# A nanobody against a PqqD family protein

The starting design is a 126-residue nanobody that sits with all three CDR loops against an HPr-rel-A system PqqD family protein from Burkholderiales. Every structure and binding outcome here comes from computation rather than measurement.

Target sequence: MAHWQLNELAVLHWRQWQDEWVIFDESSGQTLVADALMAASLMALEEGALSLTELEAQVRDDLQWPASEMLAPRIVTGLEFLSGLGLVRAENP

Starting design: QVQLQESGGGLVQAGGSLRLSCAASGGTFSLYSTAWFRQAPGKAREFAAGILRAGGRTDYEDSVKGRFTISRDNAKNTMYLQMNSLKPEDTAVYYCAAAPTSDLDSLRSEEDQQYWGKGTQVTVSS

Folding the sequences together gives this model.
């Protein structure tokens, strides 16, 4: 099972605007706008690498995401986007 | 966006206890680390206690260690400060503050806080 982790060099700065987050990474100079789901995913990875199952559980709890609603596919979509920016990566144990 | 409101302040005799609450609204509380700062008369506002958004790691100013306990309840969007064995030097306006940081050093820093409550007065009489 792959573990996702934040790029080792990332130093993220956060600001919330209404329902969106503006995130600046010092190491790359990138600025991105993220929804709450992507922001919560990145914040969870700041604490350390997580499997998709662990990440989903933490994000569901953090956002009080309804138990009846699917979450994992949306997290994967966000992670793939962030991976394309070089902010996160998947590693097999 | 995030709005913070303190409650639970008041007058108490030395040796007594108070419990402060900080209720958050207008945002996703669990994505913010939170802290209590205090400002004694004629002094700068200083860090008292903090708790990170994830992992539950806490930090305390040396003068309150062992007497104050910070906690949070994400389901109720509320942070608490249990203050025991109060001393006259604990007299201050106590402010809750929030920042989306995972770093205890940033949580201690007044300048890094993004949201502040209006404060609640705690007065400890001898």
């Amino acid at each position: 099972m792959a573990h996702w982790q934040l790029n080792e060099l990332a130093v993220l700065h956060w600001r919330q605007w209404q329902d969106e987050w503006v995130i600046f990474d010092e190491s790359s100079g990138q600025t991105l706008v993220a929804d709450a789901l992507m922001a919560a995913s990145l914040m969870a990875l700041e604490e350390g690498a997580l499997s998709l199952t662990e990440l989903e559980a933490q994000v569901r709890d953090d956002l009080q995401w309804p138990a009846s609603e699917m979450l994992a596919p949306r997290i994967v979509t966000g992670l793939e986007f962030l991976s394309g920016l070089g902010l996160v990566r998947a590693e097999n144990p | 966006q995030v709005q913070l409101q303190e409650s639970g302040g008041g007058l108490v005799q030395a040796g007594g206890s108070l419990r402060l609450s900080c209720a958050a609204s207008g945002g996703t509380f669990s994505l913010y680390s939170t802290a209590w700062f205090r400002q004694a008369p004629g002094k700068a506002r200083e860090f008292a206690a903090g708790i990170l958004r994830a992992g539950g790691r806490t930090d305390y100013e040396d003068s309150v260690k062992g007497r104050f306990t910070i906690s949070r309840d994400n389901a109720k969007n509320t942070m608490y400060l249990q203050m025991n064995s109060l001393k006259p030097e604990d007299t201050a306006v106590y402010y809750c503050a929030a920042a989306p940081t995972s770093d205890l050093d940033s949580l201690r820093s007044e300048e890094d806080q993004q949201y502040w409550g209006k404060g609640t007065q705690v007065t400890v009489s001898s």

Numbering is sequential along each chain, not by an antibody scheme. In CDR1, binder S30 hydrogen-bonds to the backbone of target D62, L31 nestles against target W21, A40 and M43, and Y32 rests on target W21 while hydrogen-bonding to Q16. In CDR2, binder R53 lies along target M43 and forms a salt bridge with E46, and binder A54 meets target E47. In CDR3, binder P100 rests on target W14 and W21, S102 meets target E46, and Q114 hydrogen-bonds to the backbone of target W14.

Each mutant is made from the incumbent, the best design so far. Mutated positions always belong to the binder.

## CDR1 and CDR2

Problem: How does a mutant with Y to D at position 32 and R to G at position 53 fare against the starting design?

Solution: It is predicted to fare far worse, and no reliable pose emerges. Aspartate lacks the ring that lies on target W21, and glycine can neither cover target M43 nor pair with E46. Either loss could be responsible.

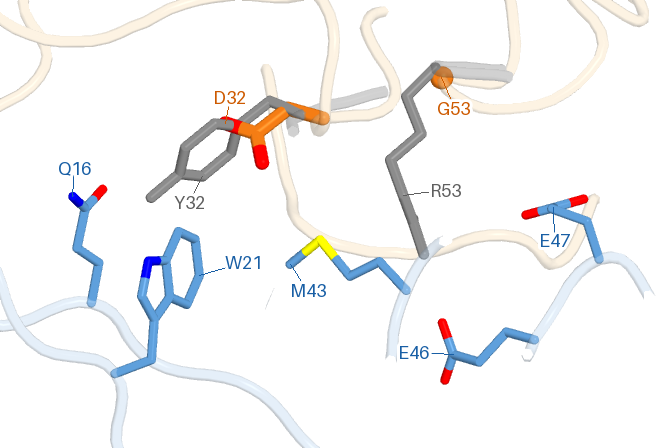
Y to D at position 32 and R to G at position 53 are laid onto the earlier pose, with old side chains gray, new ones orange, and target Q16, W21, M43 and E46 blue. These views use one predicted model apiece and draw its polar contacts as dashes; a bond that most other predictions lack is treated as absent in the text.

Problem: With S to G at position 30 and A to N at position 54, does the binder hold on any differently?

Solution: Yes, it is predicted to hold on better, and this mutant becomes the incumbent. G30 gives up the hydrogen bond to target D62, and N54 only grazes target E47, Q58 and D62. The benefit may come from their neighbours: binder L31 now reaches target L63, while binder R53 trades target E46 for E47 and hydrogen-bonds to the M43 backbone.

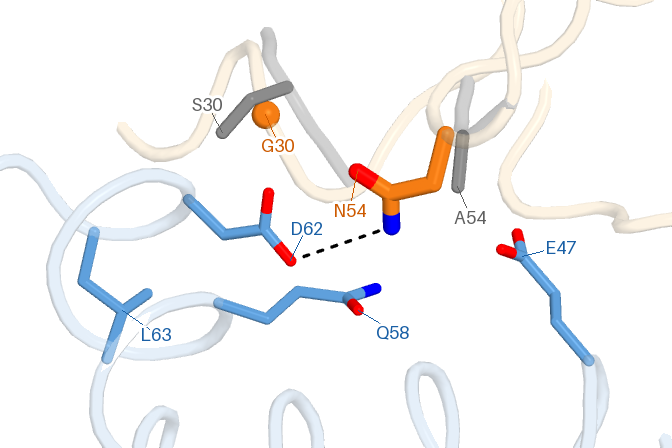
S to G at position 30 and A to N at position 54 appear with target E47, Q58, D62 and L63.

## CDR3 and its neighbouring loops

Problem: Would we expect better or worse binding after P to F at position 100 and Q to Y at position 114?

Solution: Far worse, by prediction, with no dependable pose. The compact proline fits against target W14 and W21, whereas Q114 only brushes target W14, R15 and Q16. Two bulky aromatic rings may crowd this strand.

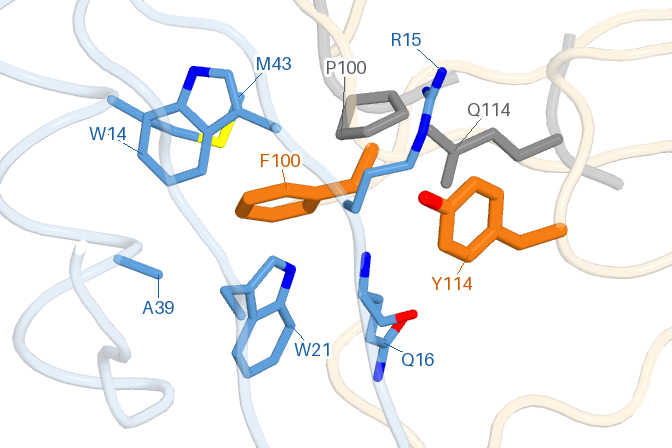
P to F at position 100 and Q to Y at position 114 appear with target W14, R15, Q16 and W21.

Problem: How does predicted affinity change with R to Q at position 53, N to H at position 54 and P to R at position 100?

Solution: Predicted affinity falls steeply, and the pose is uncertain. Neutral glutamine cannot keep the salt bridges from R53 to target E47 and D62, and a flexible, charged chain replaces the proline beside the target's tryptophans. N54 has little contact to lose.

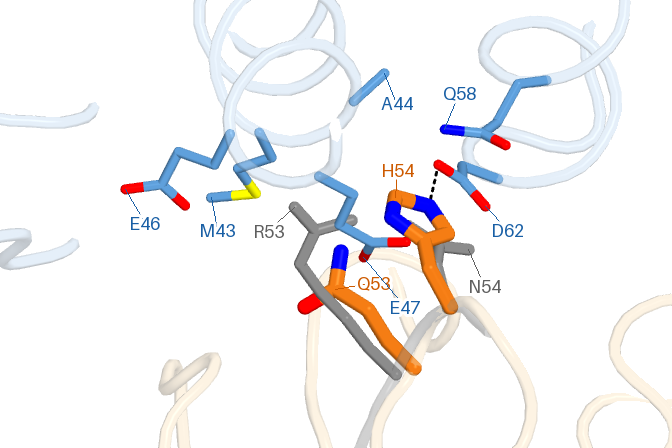
R to Q at position 53 and N to H at position 54 appear with target M43, E47 and D62.

Problem: What would you expect G to Y at position 30 and P to V at position 100 to do to binding?

Solution: They are expected to weaken it greatly, leaving no trustworthy pose. Valine is nonpolar but lacks the ring that restrains the loop at target W14 and W21. Tyrosine adds bulk where glycine skims target D62, which could also hurt.

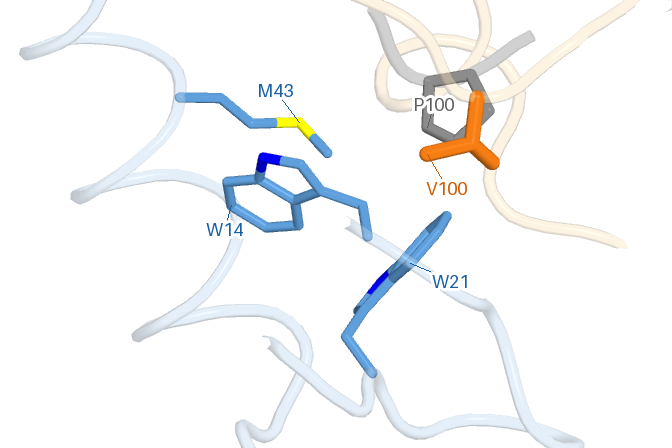
P to V at position 100 appears with target W14, W21 and M43.

Problem: Do G to I at position 30, N to D at position 54 and S to R at position 102 reduce predicted affinity?

Solution: Yes, predicted affinity drops sharply, and the binder cannot be placed reliably. The serine that hydrogen-bonds to target E46 is gone, and D54 would bring negative charge near target E47 and D62, so repulsion is plausible.

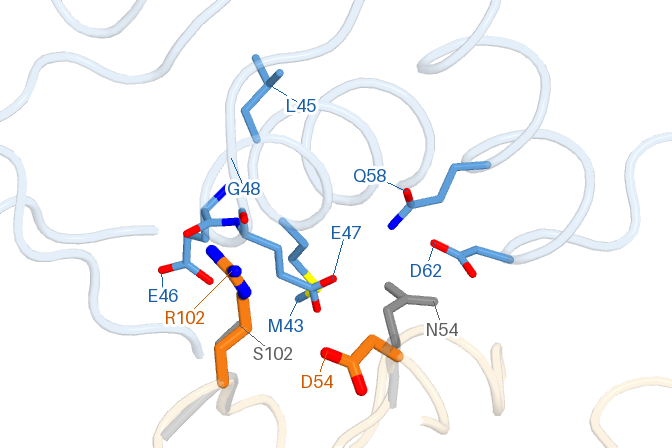
N to D at position 54 and S to R at position 102 are laid onto the earlier pose near target E46, E47 and D62.

## The hydrophobic patch and its acidic edge

Problem: How does L to I at position 31 with G to S at position 55 compare with the incumbent?

Solution: It is predicted to fare far worse, with no convincing pose. L31 fits among target W21, A40, M43 and L63, where isoleucine, which branches nearer the backbone, may sit poorly. G55 has no lasting contact, but its mutation could still matter.

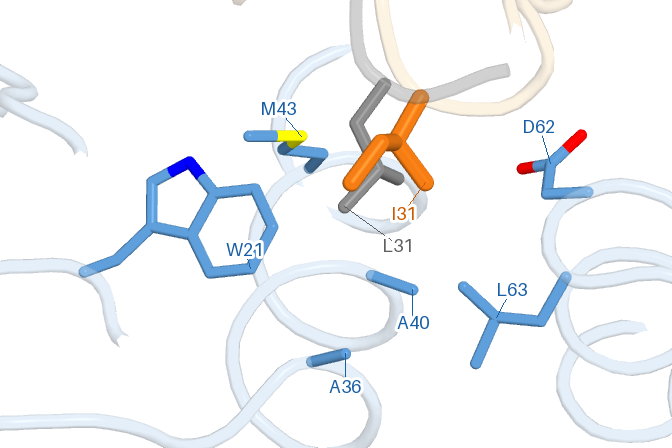
L to I at position 31 appears with target W21, A40, M43 and L63.

Problem: Does the modelled hold change with Y to Q at position 32, P to R at position 100 and S to Y at position 102?

Solution: Yes, the binder loses much of its modelled hold, and its placement is doubtful. Both rings resting on target W21 give way to flexible polar chains, probably uncovering that surface. The serine that bonds to target E46 goes too.

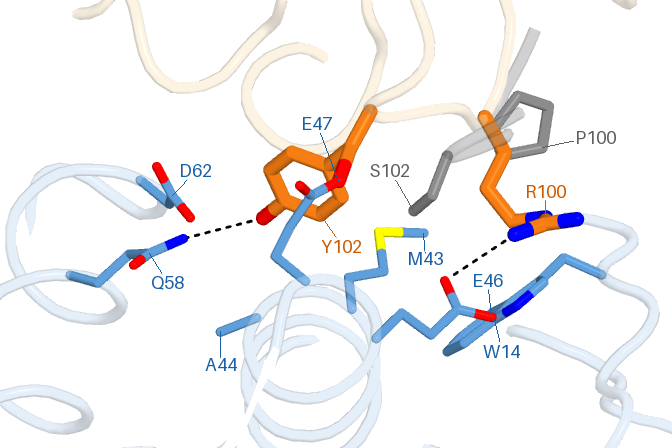
P to R at position 100 and S to Y at position 102 appear with target W14, M43 and E46.

Problem: Is predicted binding better or worse after G to D at position 30, R to E at position 53 and N to D at position 54?

Solution: Far worse, as computed, and no pose is credible. R53's salt bridges are forfeited, and all three new carboxylates would face the acidic surface around target E47 and D62, which likely repels them.

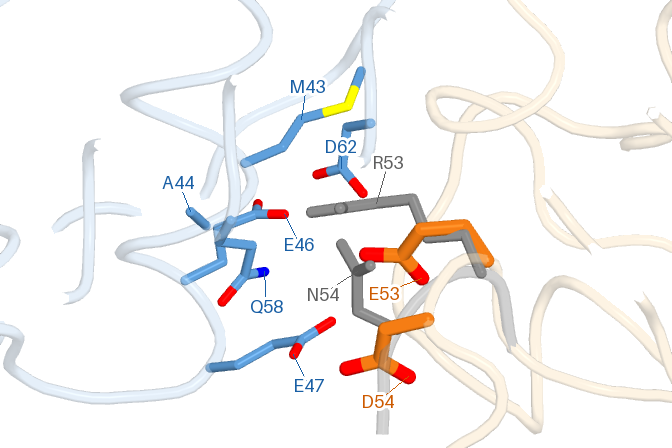
R to E at position 53 and N to D at position 54 are laid onto the earlier pose near target E46, E47 and D62.

Problem: What happens to predicted affinity with Y to F at position 32, R to E at position 53 and P to G at position 100?

Solution: Predicted affinity falls a long way, and the pose shifts. F32 touches target Q16 but loses the hydrogen bond and the contact with W21. G100 exchanges packing on the target's tryptophans for a backbone hydrogen bond to Q16. E53 lies against target W14 and M43, close to the like charge of E46. New backbone bonds to target D62 and W14 apparently do not compensate.

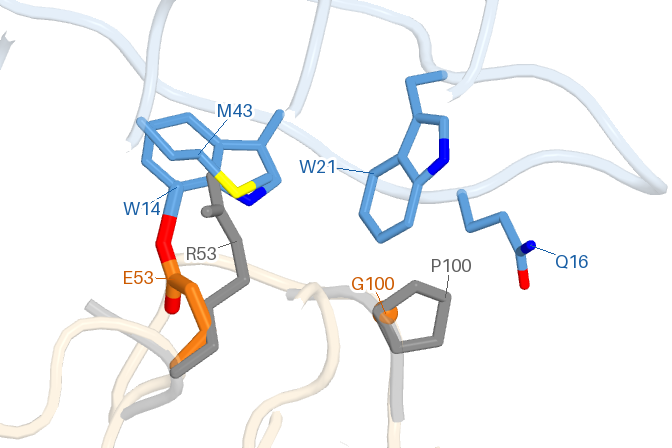
R to E at position 53 and P to G at position 100 appear with target W14, Q16, W21 and M43, the old binder laid onto the new pose.

Problem: What should T to I at position 28, L to F at position 31 and Y to D at position 32 do to binding?

Solution: They are predicted to weaken it severely, with the pose unresolved. T28 and L31 both lean on target L63, where larger side chains may not fit, and aspartate again takes a ring away from target W21.

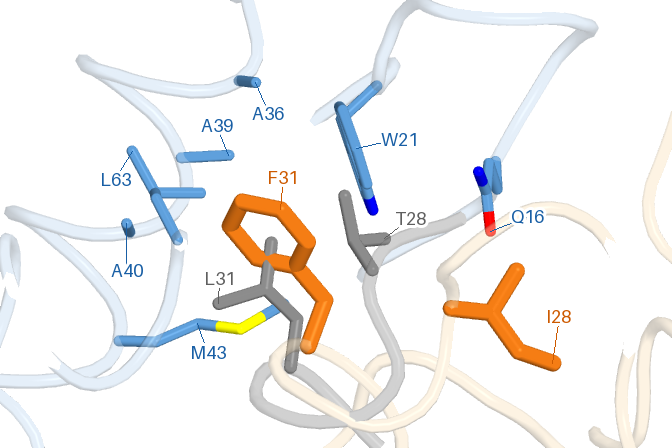
T to I at position 28 and L to F at position 31 appear with target W21, A40, M43 and L63.

Problem: Do A to G at position 99 and S to R at position 102 lower predicted affinity?

Solution: Yes, predicted affinity is lower, though less drastically. R102 replaces a hydrogen bond to target E46 with a salt bridge and lies against target M43, which looks favorable. Position 99 has no stable contact before or after, so the contacts do not explain the loss.

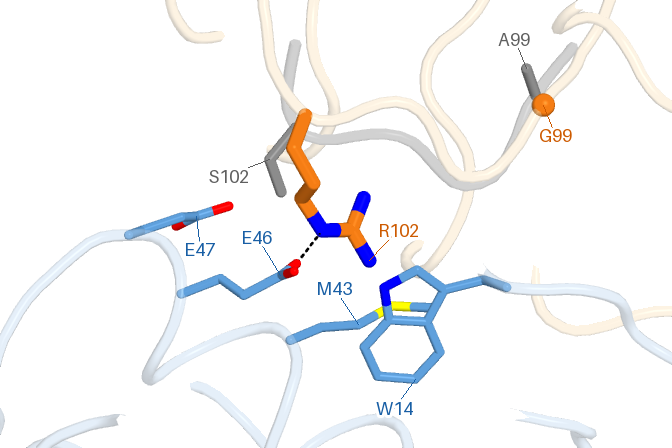
A to G at position 99 and S to R at position 102 appear with target W14, M43 and E46.

Problem: How does a mutant with N to S at position 54, A to G at position 99 and Q to E at position 114 fare?

Solution: It is predicted to fare far worse, without a reliable pose. N54 and Q114 touch the target only lightly and A99 has no steady partner, so contacts say little. Glycine at position 99, shared with the previous mutant, might loosen CDR3.

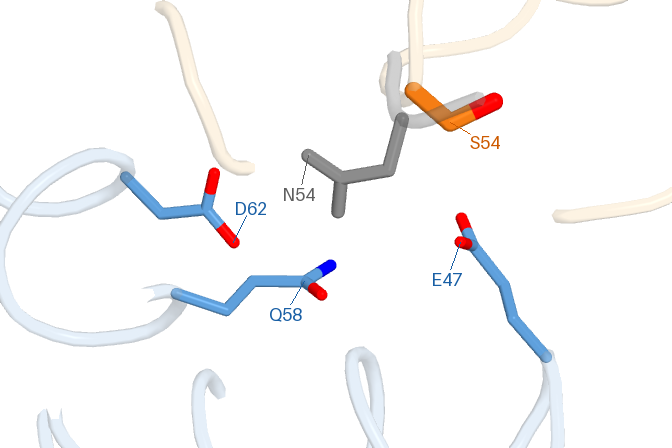
N to S at position 54 appears with target E47, Q58 and D62.

## The loops facing target W21 and E47

Problem: With G to V at position 30, L to E at position 31 and Y to W at position 32, does the binder hold on differently?

Solution: Yes, its predicted hold is far weaker, and the pose moves. V30 meets target D62 and W32 still covers target Q16 and W21. However, E31 loses target A40 and L63 and sets a charge against nonpolar W21 and M43, probably at a cost. Binder R53 also leaves target E47 and D62 for E46.

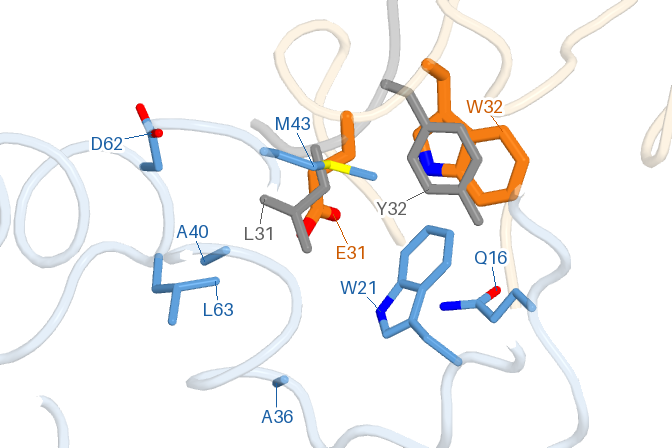
L to E at position 31 and Y to W at position 32 appear with target Q16, W21, A40 and M43.

Problem: Would modelled binding be better or worse after L to Y at position 31 and Y to D at position 32?

Solution: Far worse, the prediction says, with no settled pose. Tyrosine may be too large for leucine's place among target W21, A40, M43 and L63, and aspartate offers W21 little nonpolar surface.

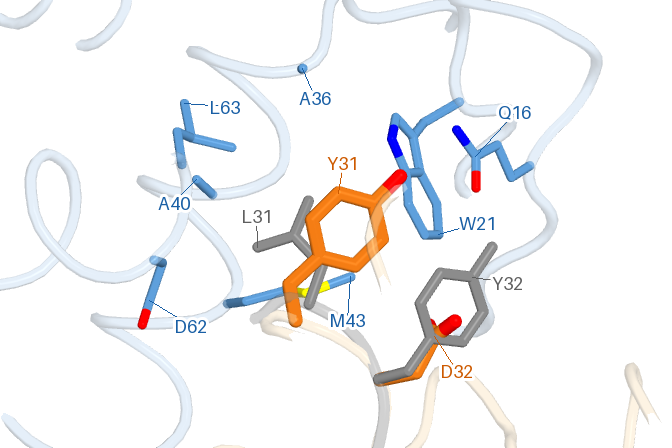
L to Y at position 31 and Y to D at position 32 are laid onto the earlier pose near target Q16, W21, M43 and L63.

Problem: How does predicted affinity respond to Y to F at position 32, G to R at position 55 and T to I at position 101?

Solution: Predicted affinity rises greatly, and this mutant becomes the incumbent. F32 loses the hydrogen bond to target Q16 but stays against Q16 and W21, suggesting that the hydroxyl is dispensable. Where glycine has no partner, R55 forms a salt bridge with target E47 and hydrogen-bonds to its backbone. Binder R53 moves from target E47 and D62 to E46, while I101 makes no lasting contact. The added positive charge is a plausible cause, though it is not tested alone.

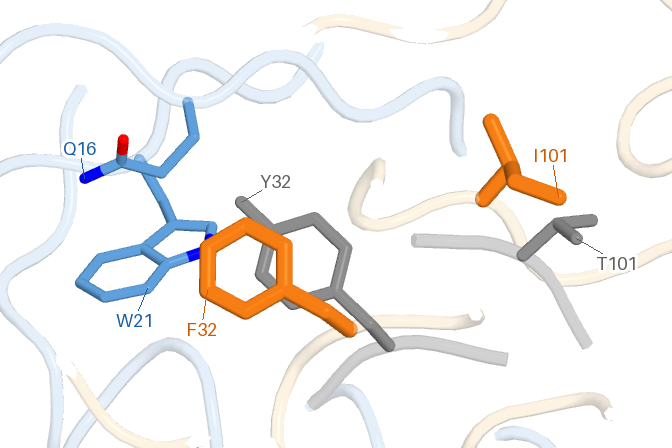
Y to F at position 32 and T to I at position 101 appear with target Q16 and W21.

Problem: What would you expect from R to G at position 55 with S to R at position 102?

Solution: Binding is expected to weaken greatly. G55 surrenders arginine's contacts with target E47. R102 gains a salt bridge to target E46, which serine only brushes, and a hydrogen bond to the target L12 backbone. These gains apparently cannot replace R55.

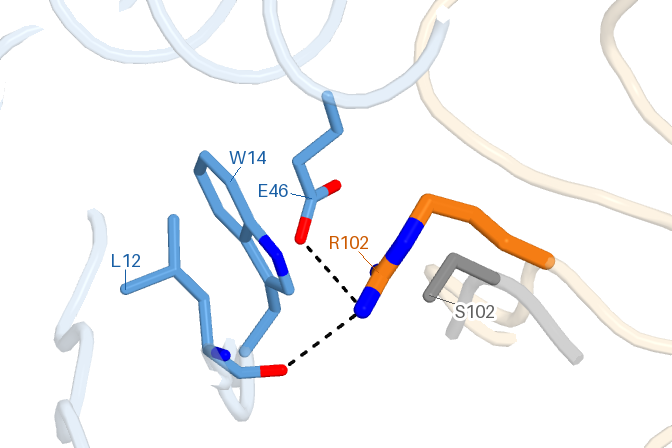
S to R at position 102 appears with target L12, W14 and E46.

Problem: Do G to S at position 30, L to R at position 52 and S to R at position 102 reduce predicted affinity?

Solution: No, they raise predicted affinity, and this mutant becomes the incumbent. S30 restores the hydrogen bond to the target D62 backbone. R52 forms a salt bridge with target E47 where leucine has no stable contact, and R102 also pairs with E47 while lying along target E46. Binder R55 now pairs with target D61 and D62. Wider coverage of the acidic surface may explain the gain, but no mutation can be credited alone.

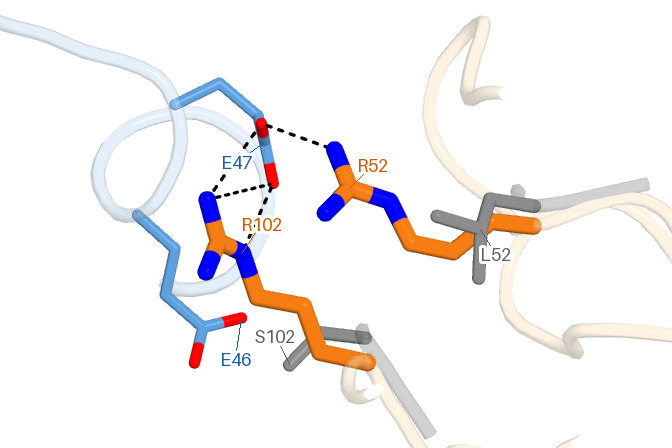
L to R at position 52 and S to R at position 102 appear with target E46 and E47.

Problem: How does a mutant with N to S at position 54, R to G at position 55 and A to L at position 99 compare with the incumbent?

Solution: It is predicted to fare far worse, so the incumbent stays. S54 loses asparagine's contact with target M43, and G55 loses the salt bridges to target D61 and D62. L99 merely grazes target R15, while binder P100 slips off target R15 and Q16. Removing R55 again accompanies a large loss, which suggests that it matters.

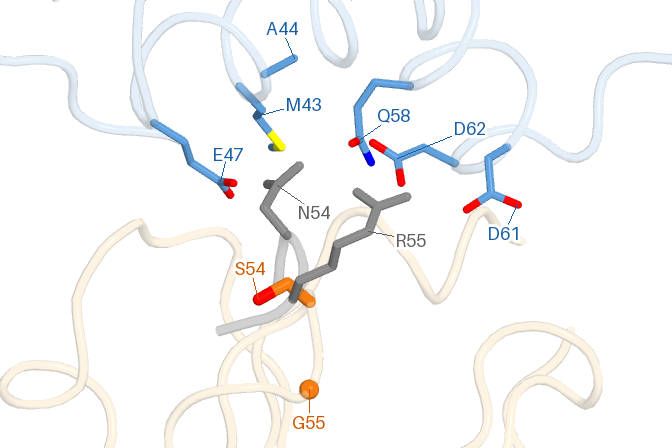
N to S at position 54 and R to G at position 55 appear with target M43, E47, D61 and D62.

## The whole interface

The best design overall is this last incumbent, predicted to bind far better than the start and modelled with confidence. It carries Y to F at position 32, L to R at position 52, A to N at position 54, G to R at position 55, T to I at position 101 and S to R at position 102. Position 30 is serine again.

Final design: QVQLQESGGGLVQAGGSLRLSCAASGGTFSLFSTAWFRQAPGKAREFAAGIRRNRGRTDYEDSVKGRFTISRDNAKNTMYLQMNSLKPEDTAVYYCAAAPIRDLDSLRSEEDQQYWGKGTQVTVSS

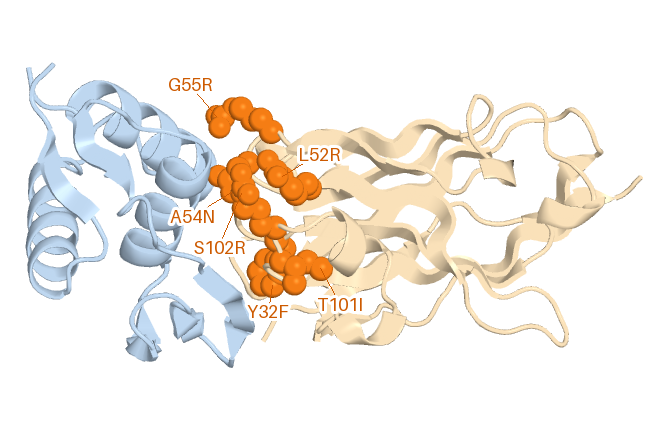
The final complex shows the target in pale blue and the binder in pale orange, with side chains that differ from the start as orange spheres.

The predictions favor a closely fitted nonpolar centre: binder L31 among target W21, A40, M43 and L63, a phenylalanine or tyrosine at position 32 against target Q16 and W21, and binder P100 on target W14 and W21. Every mutant replacing L31 or P100 is predicted to be far worse, although each carries other mutations too.

Beside that centre, they favor positive charge facing target E46, E47, D61 and D62, supplied by binder arginines at positions 52, 53 and 55. Arginine at position 102 appears in both gains and losses, so its own value is uncertain. Small residues, serine or glycine, suit position 30.

The predictions argue against acidic side chains at binder positions 30 to 32, 53 and 54, against removing R53 or R55, and against reshaping the leucine and proline that meet the target's tryptophans.